Mutating a nanobody against a dinitrogenase iron-molybdenum cofactor biosynthesis domain-containing protein

The target was a dinitrogenase iron-molybdenum cofactor biosynthesis domain-containing protein from the FCB group: MENKMEKVLYAVPAIGGKLSPHFGHSENFVIVETENNVITKQYSLDPPEHVPGAYPSFLAGKGVNFVIAGGMGQRAVDIFTQNGITVIIGADSIEPNILVKAHLDNLLETGNNSCDSEHHGHEGDHEHHHHN

The starting nanobody, numbered sequentially along its chain, was: QVQLQESGGGLVQAGDSLRLSCAASGRIPPNYAMGWFRQAPGKEREFVAASLKGTKYADSVKGRFTISRNNAKNTVYLQMNSLKPEDTAVYYCVAGPYTTIGLYLSESLAKYWGQGTQVTVSS

Backbone model:
Amino acid sequence: MENKMEKVLYAVPAIGGKLSPHFGHSENFVIVETENNVITKQYSLDPPEHVPGAYPSFLAGKGVNFVIAGGMGQRAVDIFTQNGITVIIGADSIEPNILVKAHLDNLLETGNNSCDSEHHGHEGDHEHHHHN
Amino acid sequence: QVQLQESGGGLVQAGDSLRLSCAASGRIPPNYAMGWFRQAPGKEREFVAASLKGTKYADSVKGRFTISRNNAKNTVYLQMNSLKPEDTAVYYCVAGPYTTIGLYLSESLAKYWGQGTQVTVSS
């Protein structure tokens, strides 16, 4: 059987060349293409105008498999996964290629959704807010 | 197009081990997790374990069950040790996209389901 190489595409919402801490505030998407656990290509895509809910189908249409994000609202996560895109939340605001390399190496730490921690700090039962 | 086939279920005694296997008969997208759900009689399906780049387990099985995956063969395994009567269930192999919030692979996100294999643990 022929050795079929499959591309695996990552999208990283970015601002200033680094992962945007909040999905909704990104300037563009950095697309990182990989083959056989090796990064082969990286480029930027401008998002569709003014319709954040359109981002999952836009990225799915480009063949994106993974999104790596810092924070993202649960409804956006649901729409991404409904479009067949795996969503990795809680990544640090660093260069997209470093995040993708860490994921390929099984070293990418996934923490709390940073959107949930923004400035509701005096809200609710405080320990649950910070532990997960 | 994708079919998941479980094997390795059966009747065992409490404290015994079983190993379940699940083979896919088509292409699984590279970003999909493979994993296991189970359903006991009269209960809702519940998540057991999932594998893609790491492993995740339900609290009720941590330390007793181990999931592993052979990506070249599109096969996932569930090694079940120290089995208890409450582990009695139909075990389903599943595949689908996932997220790192909450359970990695939810019932609503699983795109492909096997037919299930019965595991019965007697006292």
């Amino acid at each position: 059987m022929e050795n079929k190489m499959e591309k695996v595409l990552y999208a990283v919402p970015a601002i200033g060349g680094k992962l945007s801490p909040h999905f909704g505030h990104s300037e563009n998407f950095v697309i990182v293409e990989t083959e056989n656990n090796v990064i082969t290509k990286q480029y930027s895509l401008d998002p569709p105008e003014h319709v954040p809910g359109a981002y999952p189908s836009f990225l799915a249409g480009k063949g994106v498999n993974f999104v790596i994000a810092g924070g993202m609202g649960q409804r956006a996560v649901d729409i991404f996964t409904q479009n067949g895109i795996t969503v990795i939340i809680g990544a640090d605001s660093i260069e997209p290629n470093i995040l993708v390399k860490a994921h390929l190496d099984n070293l990418l730490e996934t923490g709390n959704n940073s959107c949930d921690s923004e400035h509701h700090g005096h809200e609710g039962d405080h320990e649950h807010h910070h532990h997960n | 197009q994708v079919q998941l086939q479980e094997s390795g279920g059966g009747l065992v005694q409490a404290g015994d081990s079983l190993r379940l296997s699940c083979a896919a008969s088509g292409r699984i997208p590279p970003n999909y997790a493979m994993g296991w759900f189970r359903q006991a009689p009269g209960k809702e399906r519940e998540f057991v374990a999932a594998s893609l780049k790491g492993t995740k387990y339900a609290d009720s099985v941590k330390g007793r069950f181990t999931i592993s995956r052979n990506n070249a063969k599109n096969t996932v395994y569930l090694q079940m040790n120290s089995l208890k009567p409450e582990d009695t269930a139909v075990y389903y192999c599943v595949a689908g996209p996932y997220t790192t919030i909450g359970l990695y692979l939810s019932e609503s996100l699983a795109k492909y389901w096997g037919q299930g294999t019965q595991v019965t643990v007697s006292s």

Every structure and outcome here came from computation, and none was measured in an experiment.

We began with L to W at position 52 in CDR2 and T to Q at position 100 in CDR3, and the predicted effect was strongly favorable. The leucine had made no lasting contact, whereas the tryptophan rested against target F66. The glutamine kept the threonine's contact with target I88 and its hydrogen bond to the I89 backbone, gave up a backbone pairing with V87, and reached out to bond with T110. Both larger side chains plausibly helped, but they arrived together and the pose shifted, so neither could claim the credit. This variant became the reference, the design to beat and build on.

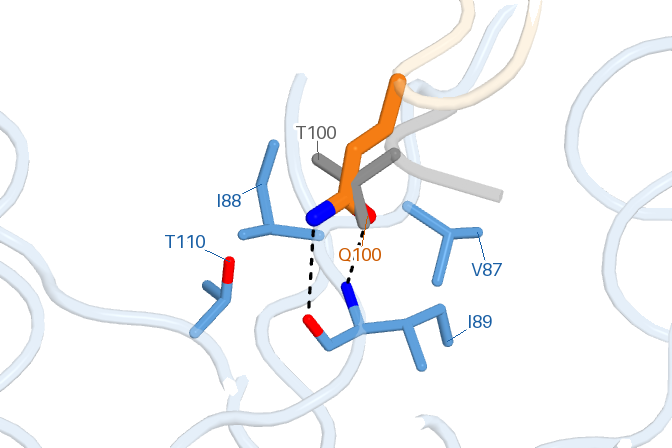
T to Q at position 100 beside target V87, I88, I89 and T110, with the old side chain gray, the new one orange and the target's residues blue. Here and below, any dashes link polar atoms that lie close in one sampled model; some don't hold up in repeat predictions, and the text doesn't count them.

Next came T to H at position 99 in CDR3, which was expected to weaken binding. The threonine had grazed T81 on a target helix. The histidine brushed Q74, V77, D78 and T81 without settling against any, while the binder's Q100 lost contact with target I88. The ring may have nudged the loop out of place. We kept the reference.

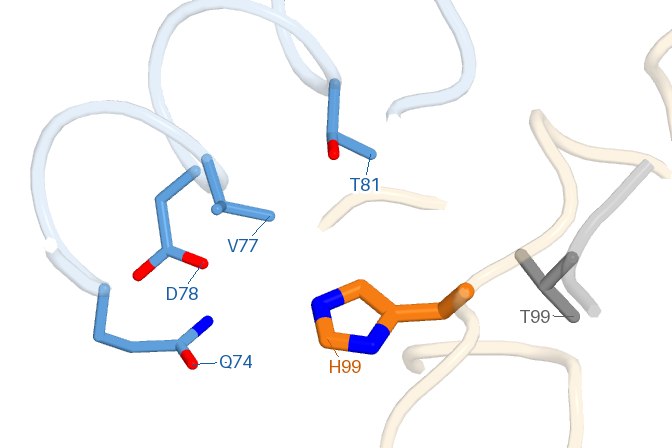
T to H at position 99, with target Q74, V77, D78 and T81.

Combining R to K at position 27, N to S at position 31 and I to N at position 101 gave a binder predicted to grip far less firmly than the reference. The model could not place it reliably. Binder R27 and I101 had only skimmed the target, but N31 in CDR1 had hydrogen bonded to target N65, G84 and T86 and leaned against F66. That made position 31 the natural suspect, though this variant could not prove it.

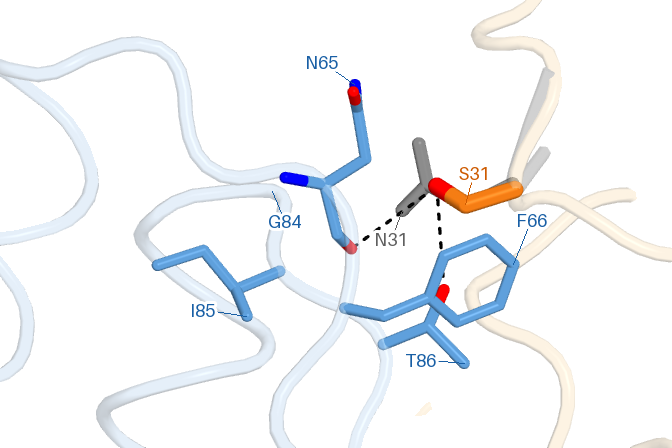
N to S at position 31, with target N65, F66, G84, I85 and T86.

Introducing P to R at position 30, Y to K at position 32 and P to Q at position 97 sharply lowered the predicted affinity and left no trustworthy pose. Binder P30 had sat against target V8 and N65, and P97 against T81 and G84, while Y32 just reached G84. Prolines stiffen loops, so trading both for flexible side chains may have cost shape as well as contact.

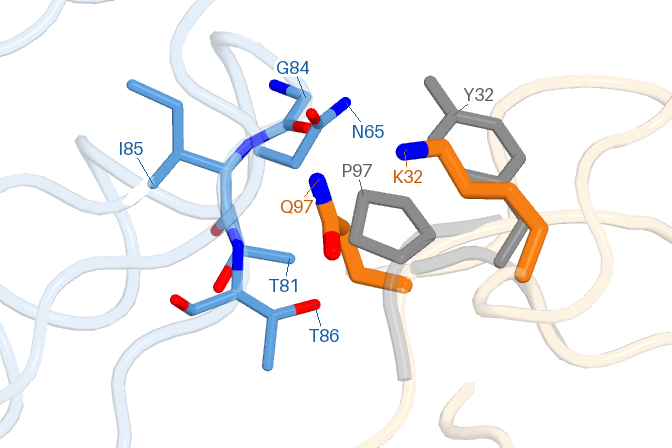
P to Q at position 97 and Y to K at position 32, laid onto the earlier design's pose near target N65, T81, G84 and T86.

For K to F at position 53 with Q to T at position 100, the computed verdict was strongly unfavorable. The binding position became uncertain. The lysine had hydrogen bonded to target N106, which a phenylalanine side chain cannot do, and the glutamine had reached target T110. Threonine had made good contacts at position 100 in the starting design, so I would hesitate to blame it alone.

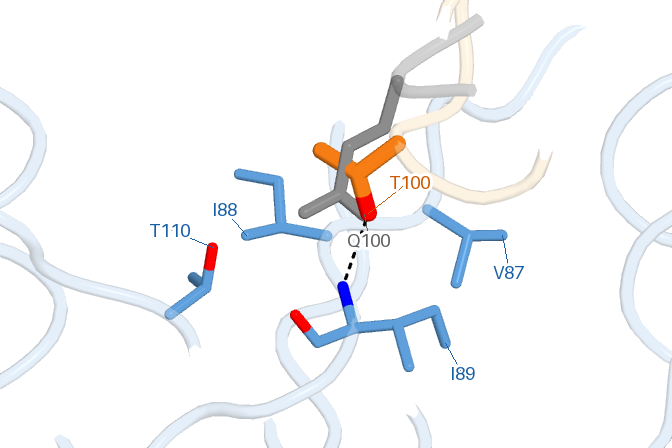
Q to T at position 100, with target V87, I88, I89 and T110.

We then tried R to K at position 27, N to S at position 31 and Y to F at position 98, and the expectation was much weaker binding. Again there was no convincing complex. Binder Y98 had lain against target T86 and bonded to it through its own backbone, both of which phenylalanine could in principle preserve. Suspicion returned to the serine.

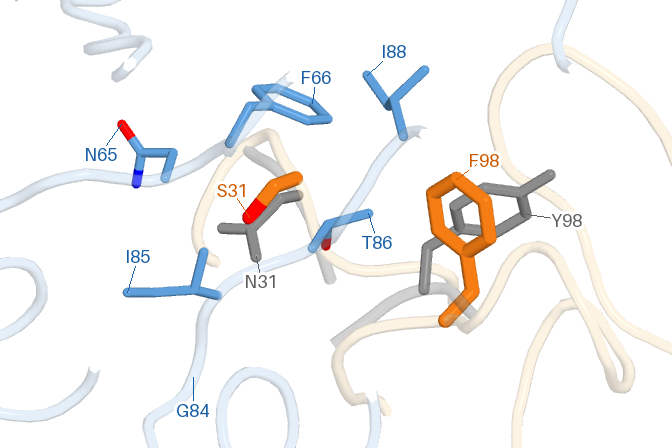
N to S at position 31 and Y to F at position 98, with target N65, F66, G84, T86 and I88.

N to S at position 31, by itself, yielded a binder predicted to hold on far less firmly than the reference. This mutation alone was enough to lose a dependable pose. Asparagine's amide can donate and accept hydrogen bonds at once, and it had tied together the backbones of target N65 and G84 and the side chains of N65 and T86. Serine was presumably too short to span them.

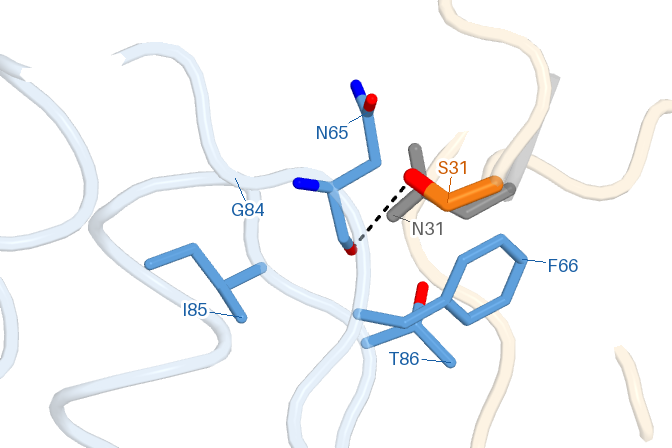
N to S at position 31, with target N65, F66, G84, I85 and T86.

Putting in Y to R at position 32 and P to Y at position 97 cut the predicted affinity steeply, with no clear placement on the target. The original tyrosine had only grazed target G84, but the proline had nestled against T81 and G84, where a helix gives way to a loop. A bulky ring may not have fitted there, although the arginine could also have contributed.

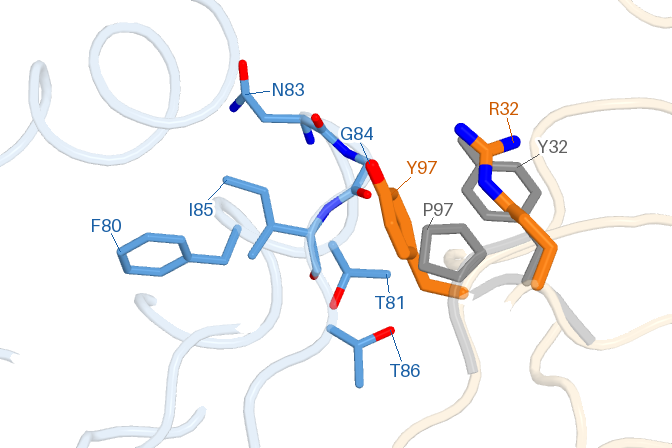
P to Y at position 97 and Y to R at position 32, laid onto the earlier design's pose near target F80, T81, G84 and I85.

The combination of N to D at position 31, P to G at position 97 and Y to Q at position 98 was modelled as highly unfavorable. No credible pose emerged. Aspartate has asparagine's shape but cannot donate hydrogen bonds to the target's backbone carbonyls. Glycine removed the ring that had met target T81 and G84, and glutamine replaced the one beside T86. Any of these could have mattered.

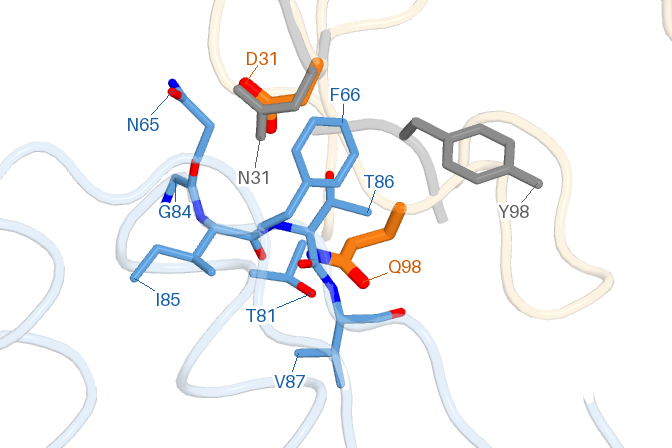
N to D at position 31 and Y to Q at position 98, laid onto the earlier design's pose near target N65, F66, G84, T86 and V87.

Then came Y to F at position 98, I to N at position 101 and L to S at position 109, all in CDR3, which were expected to strengthen binding. The phenylalanine kept the contacts with target T86 and added a backbone pairing with V87. The isoleucine had merely brushed target Q74, whereas the asparagine lay against I89 and bonded to its backbone and to T110. The serine retained the leucine's contact with target T81 but let go of D78 and Q82.

Meanwhile, binder Q100 traded its bond to the target's I89 backbone for bonds to the V87 backbone and H103. My reading was that the loop sat better along the target strand, though I could not divide the credit. All three mutations went into the new reference.

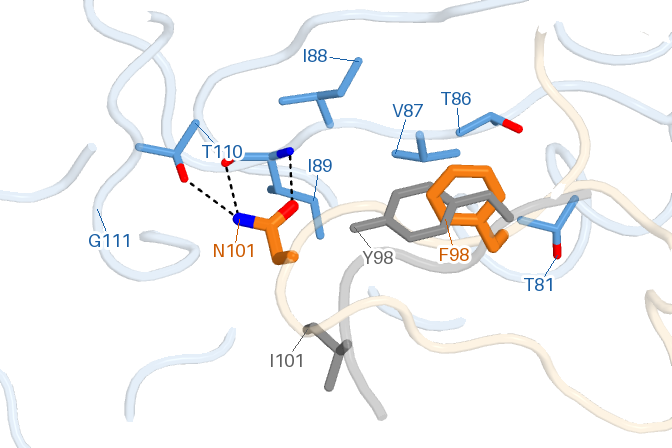
Y to F at position 98 and I to N at position 101, with target T86, V87, I88, I89 and T110.

K to R at position 53 in CDR2 produced a binder with a firmer predicted grip than the reference. By then the lysine was only skimming target H103, L104 and N106. The arginine settled against H103 and N106, hydrogen bonding to the backbone of the former and to the side chain of the latter. The charge was unchanged, so the gain probably came from arginine's reach and its broad head of hydrogen bond donors. We carried it forward in the reference.

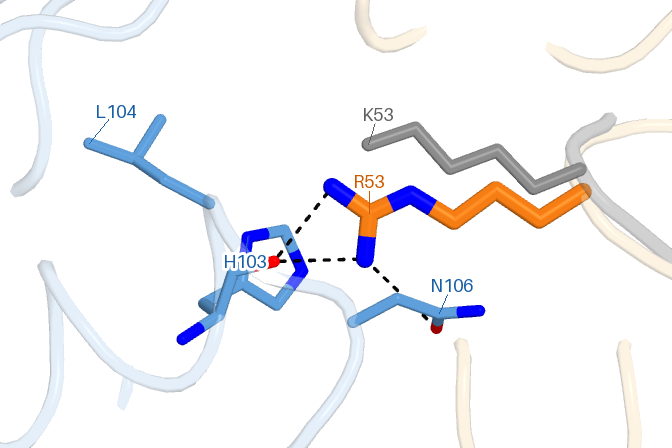
K to R at position 53, with target H103, L104 and N106.

Introducing P to H at position 97 greatly reduced the predicted affinity, and the model no longer found a secure pose. The proline had been tucked against target T81, G84 and I85. With nothing else mutated, the loss belonged to this position. Since variants carrying glutamine, tyrosine or glycine here had also fared badly, I inferred that both proline's compact shape and its stiff backbone mattered.

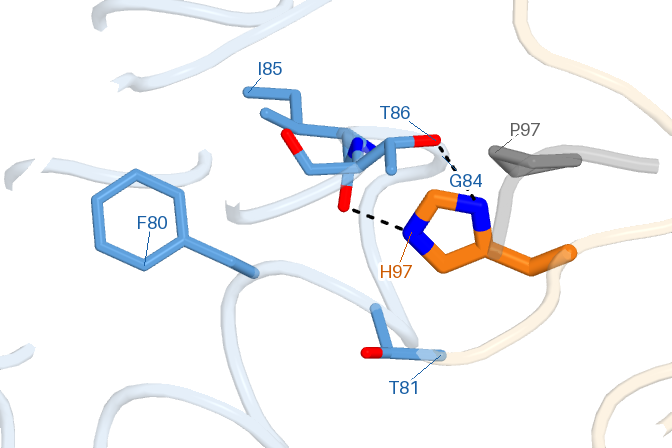
P to H at position 97, with target F80, T81, G84, I85 and T86.

For Y to G at position 32 with S to G at position 108, the prediction was strongly unfavorable. The pose became unreliable, yet binder Y32 had made only glancing contact with target G84, and binder S108 with target Q82. Those contacts did not explain the result. The glycines may have loosened the binder's own loops.

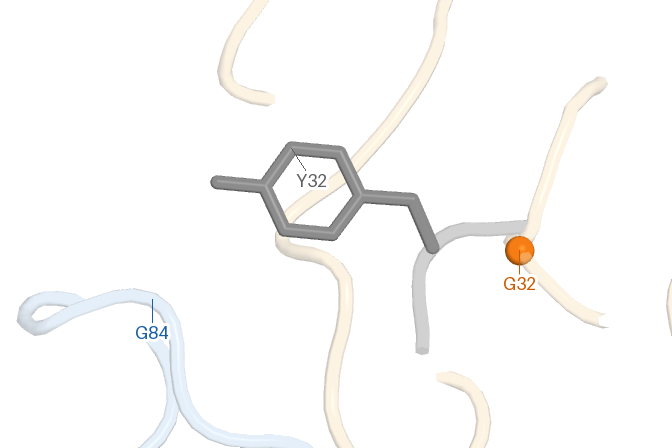
Y to G at position 32, laid onto the earlier design's pose near target G84.

R to N at position 53 was expected to weaken binding. The arginine's hydrogen bonds to target H103 and N106 disappeared, and the asparagine only just reached N106. Binder N31 regained a bond to target T86, but that did not compensate. Being polar was apparently not enough at position 53 without the length, so the arginine stayed.

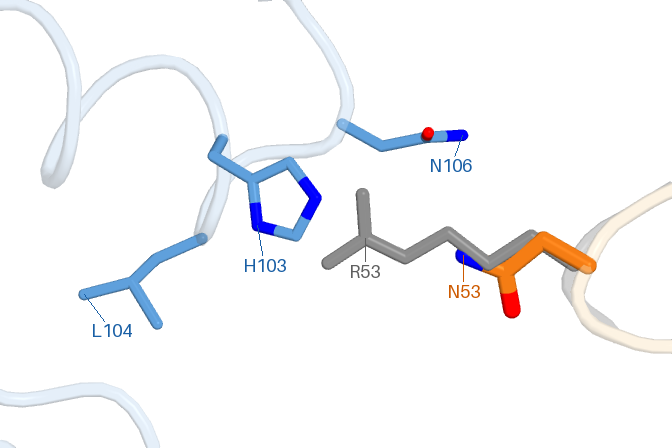
R to N at position 53, with target H103, L104 and N106.

Pairing Y to T at position 32 with N to D at position 101 gave a binder predicted to grip far more loosely than the reference. It had no well-defined pose. Binder N101 had bonded to the target's I89 backbone and T110, and aspartate replaced its hydrogen bond donor with a negative charge. But the mutation at 32, beside target G84, had removed a tyrosine missing from several other poor variants, so the cause remained open.

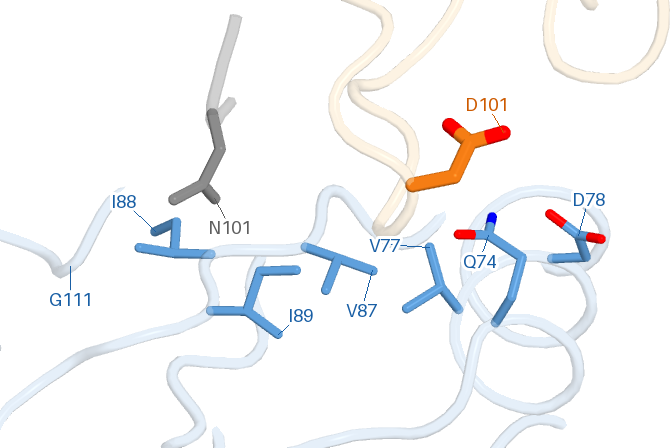
N to D at position 101, laid onto the earlier design's pose near target D78, V87, I88, I89 and G111.

Bringing in N to S at position 31 and F to R at position 98 lowered the predicted affinity by a wide margin. The binder took up a different pose. The serine still touched target N65 and F66 and bonded to T86, but lacked the asparagine's bonds to the N65 and G84 backbones. The arginine abandoned the phenylalanine's hold on target T86 and V87 and bonded to H103 and N106 instead. Those new bonds apparently could not replace the original anchors.

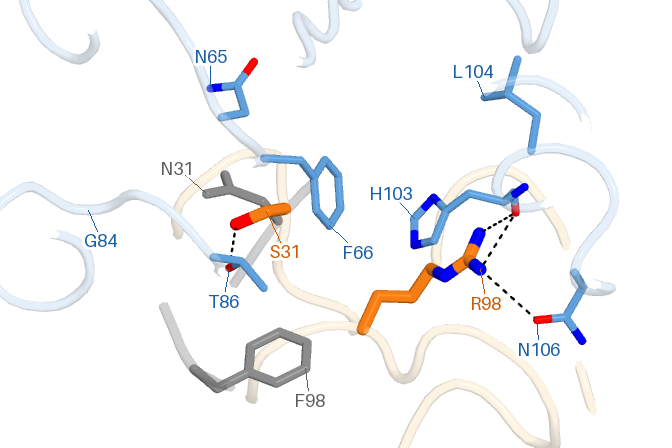
N to S at position 31 and F to R at position 98, with target N65, F66, G84, T86, H103 and N106.

The best design overall was therefore the reference that had acquired R53. It also carried W52, F98, Q100, N101 and S109, had a confidently modelled interface, and was predicted to bind far better than the starting nanobody.

Its sequence was: QVQLQESGGGLVQAGDSLRLSCAASGRIPPNYAMGWFRQAPGKEREFVAASWRGTKYADSVKGRFTISRNNAKNTVYLQMNSLKPEDTAVYYCVAGPFTQNGLYLSESSAKYWGQGTQVTVSS

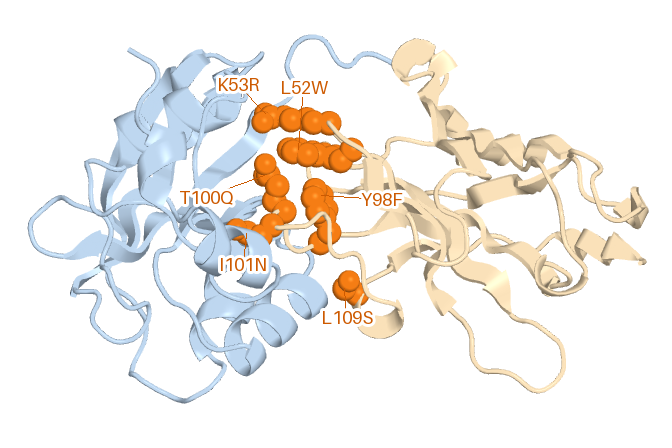
The whole final complex, with the target pale blue, the binder pale orange and the side chains that differ from the start as orange spheres.

So what did this target want? The predictions favored a CDR3 running along the target strand from T86 to I89, with an aromatic residue at binder position 98, backbone pairing from 98 and 100 to target V87, and neutral amides at 100 and 101 reaching target H103, I89 and T110. They also favored tryptophan at 52 against target F66, although these choices were all made in combination. In CDR1, the final model had binder P30 against target E6 and V8, and binder R27 in a salt bridge with E6.

The clearest preferences came from single mutations: asparagine at 31 to bridge target N65 and G84, proline at 97 against target T81, G84 and I85, and a long, hydrogen-bonding arginine at 53 for target H103 and N106. The predictions argued against shortening the side chain at 31 or 53, replacing the proline at 97, or putting histidine at 99. Less certainly, they discouraged aspartate at 31 or 101 and giving up the tyrosine at 32.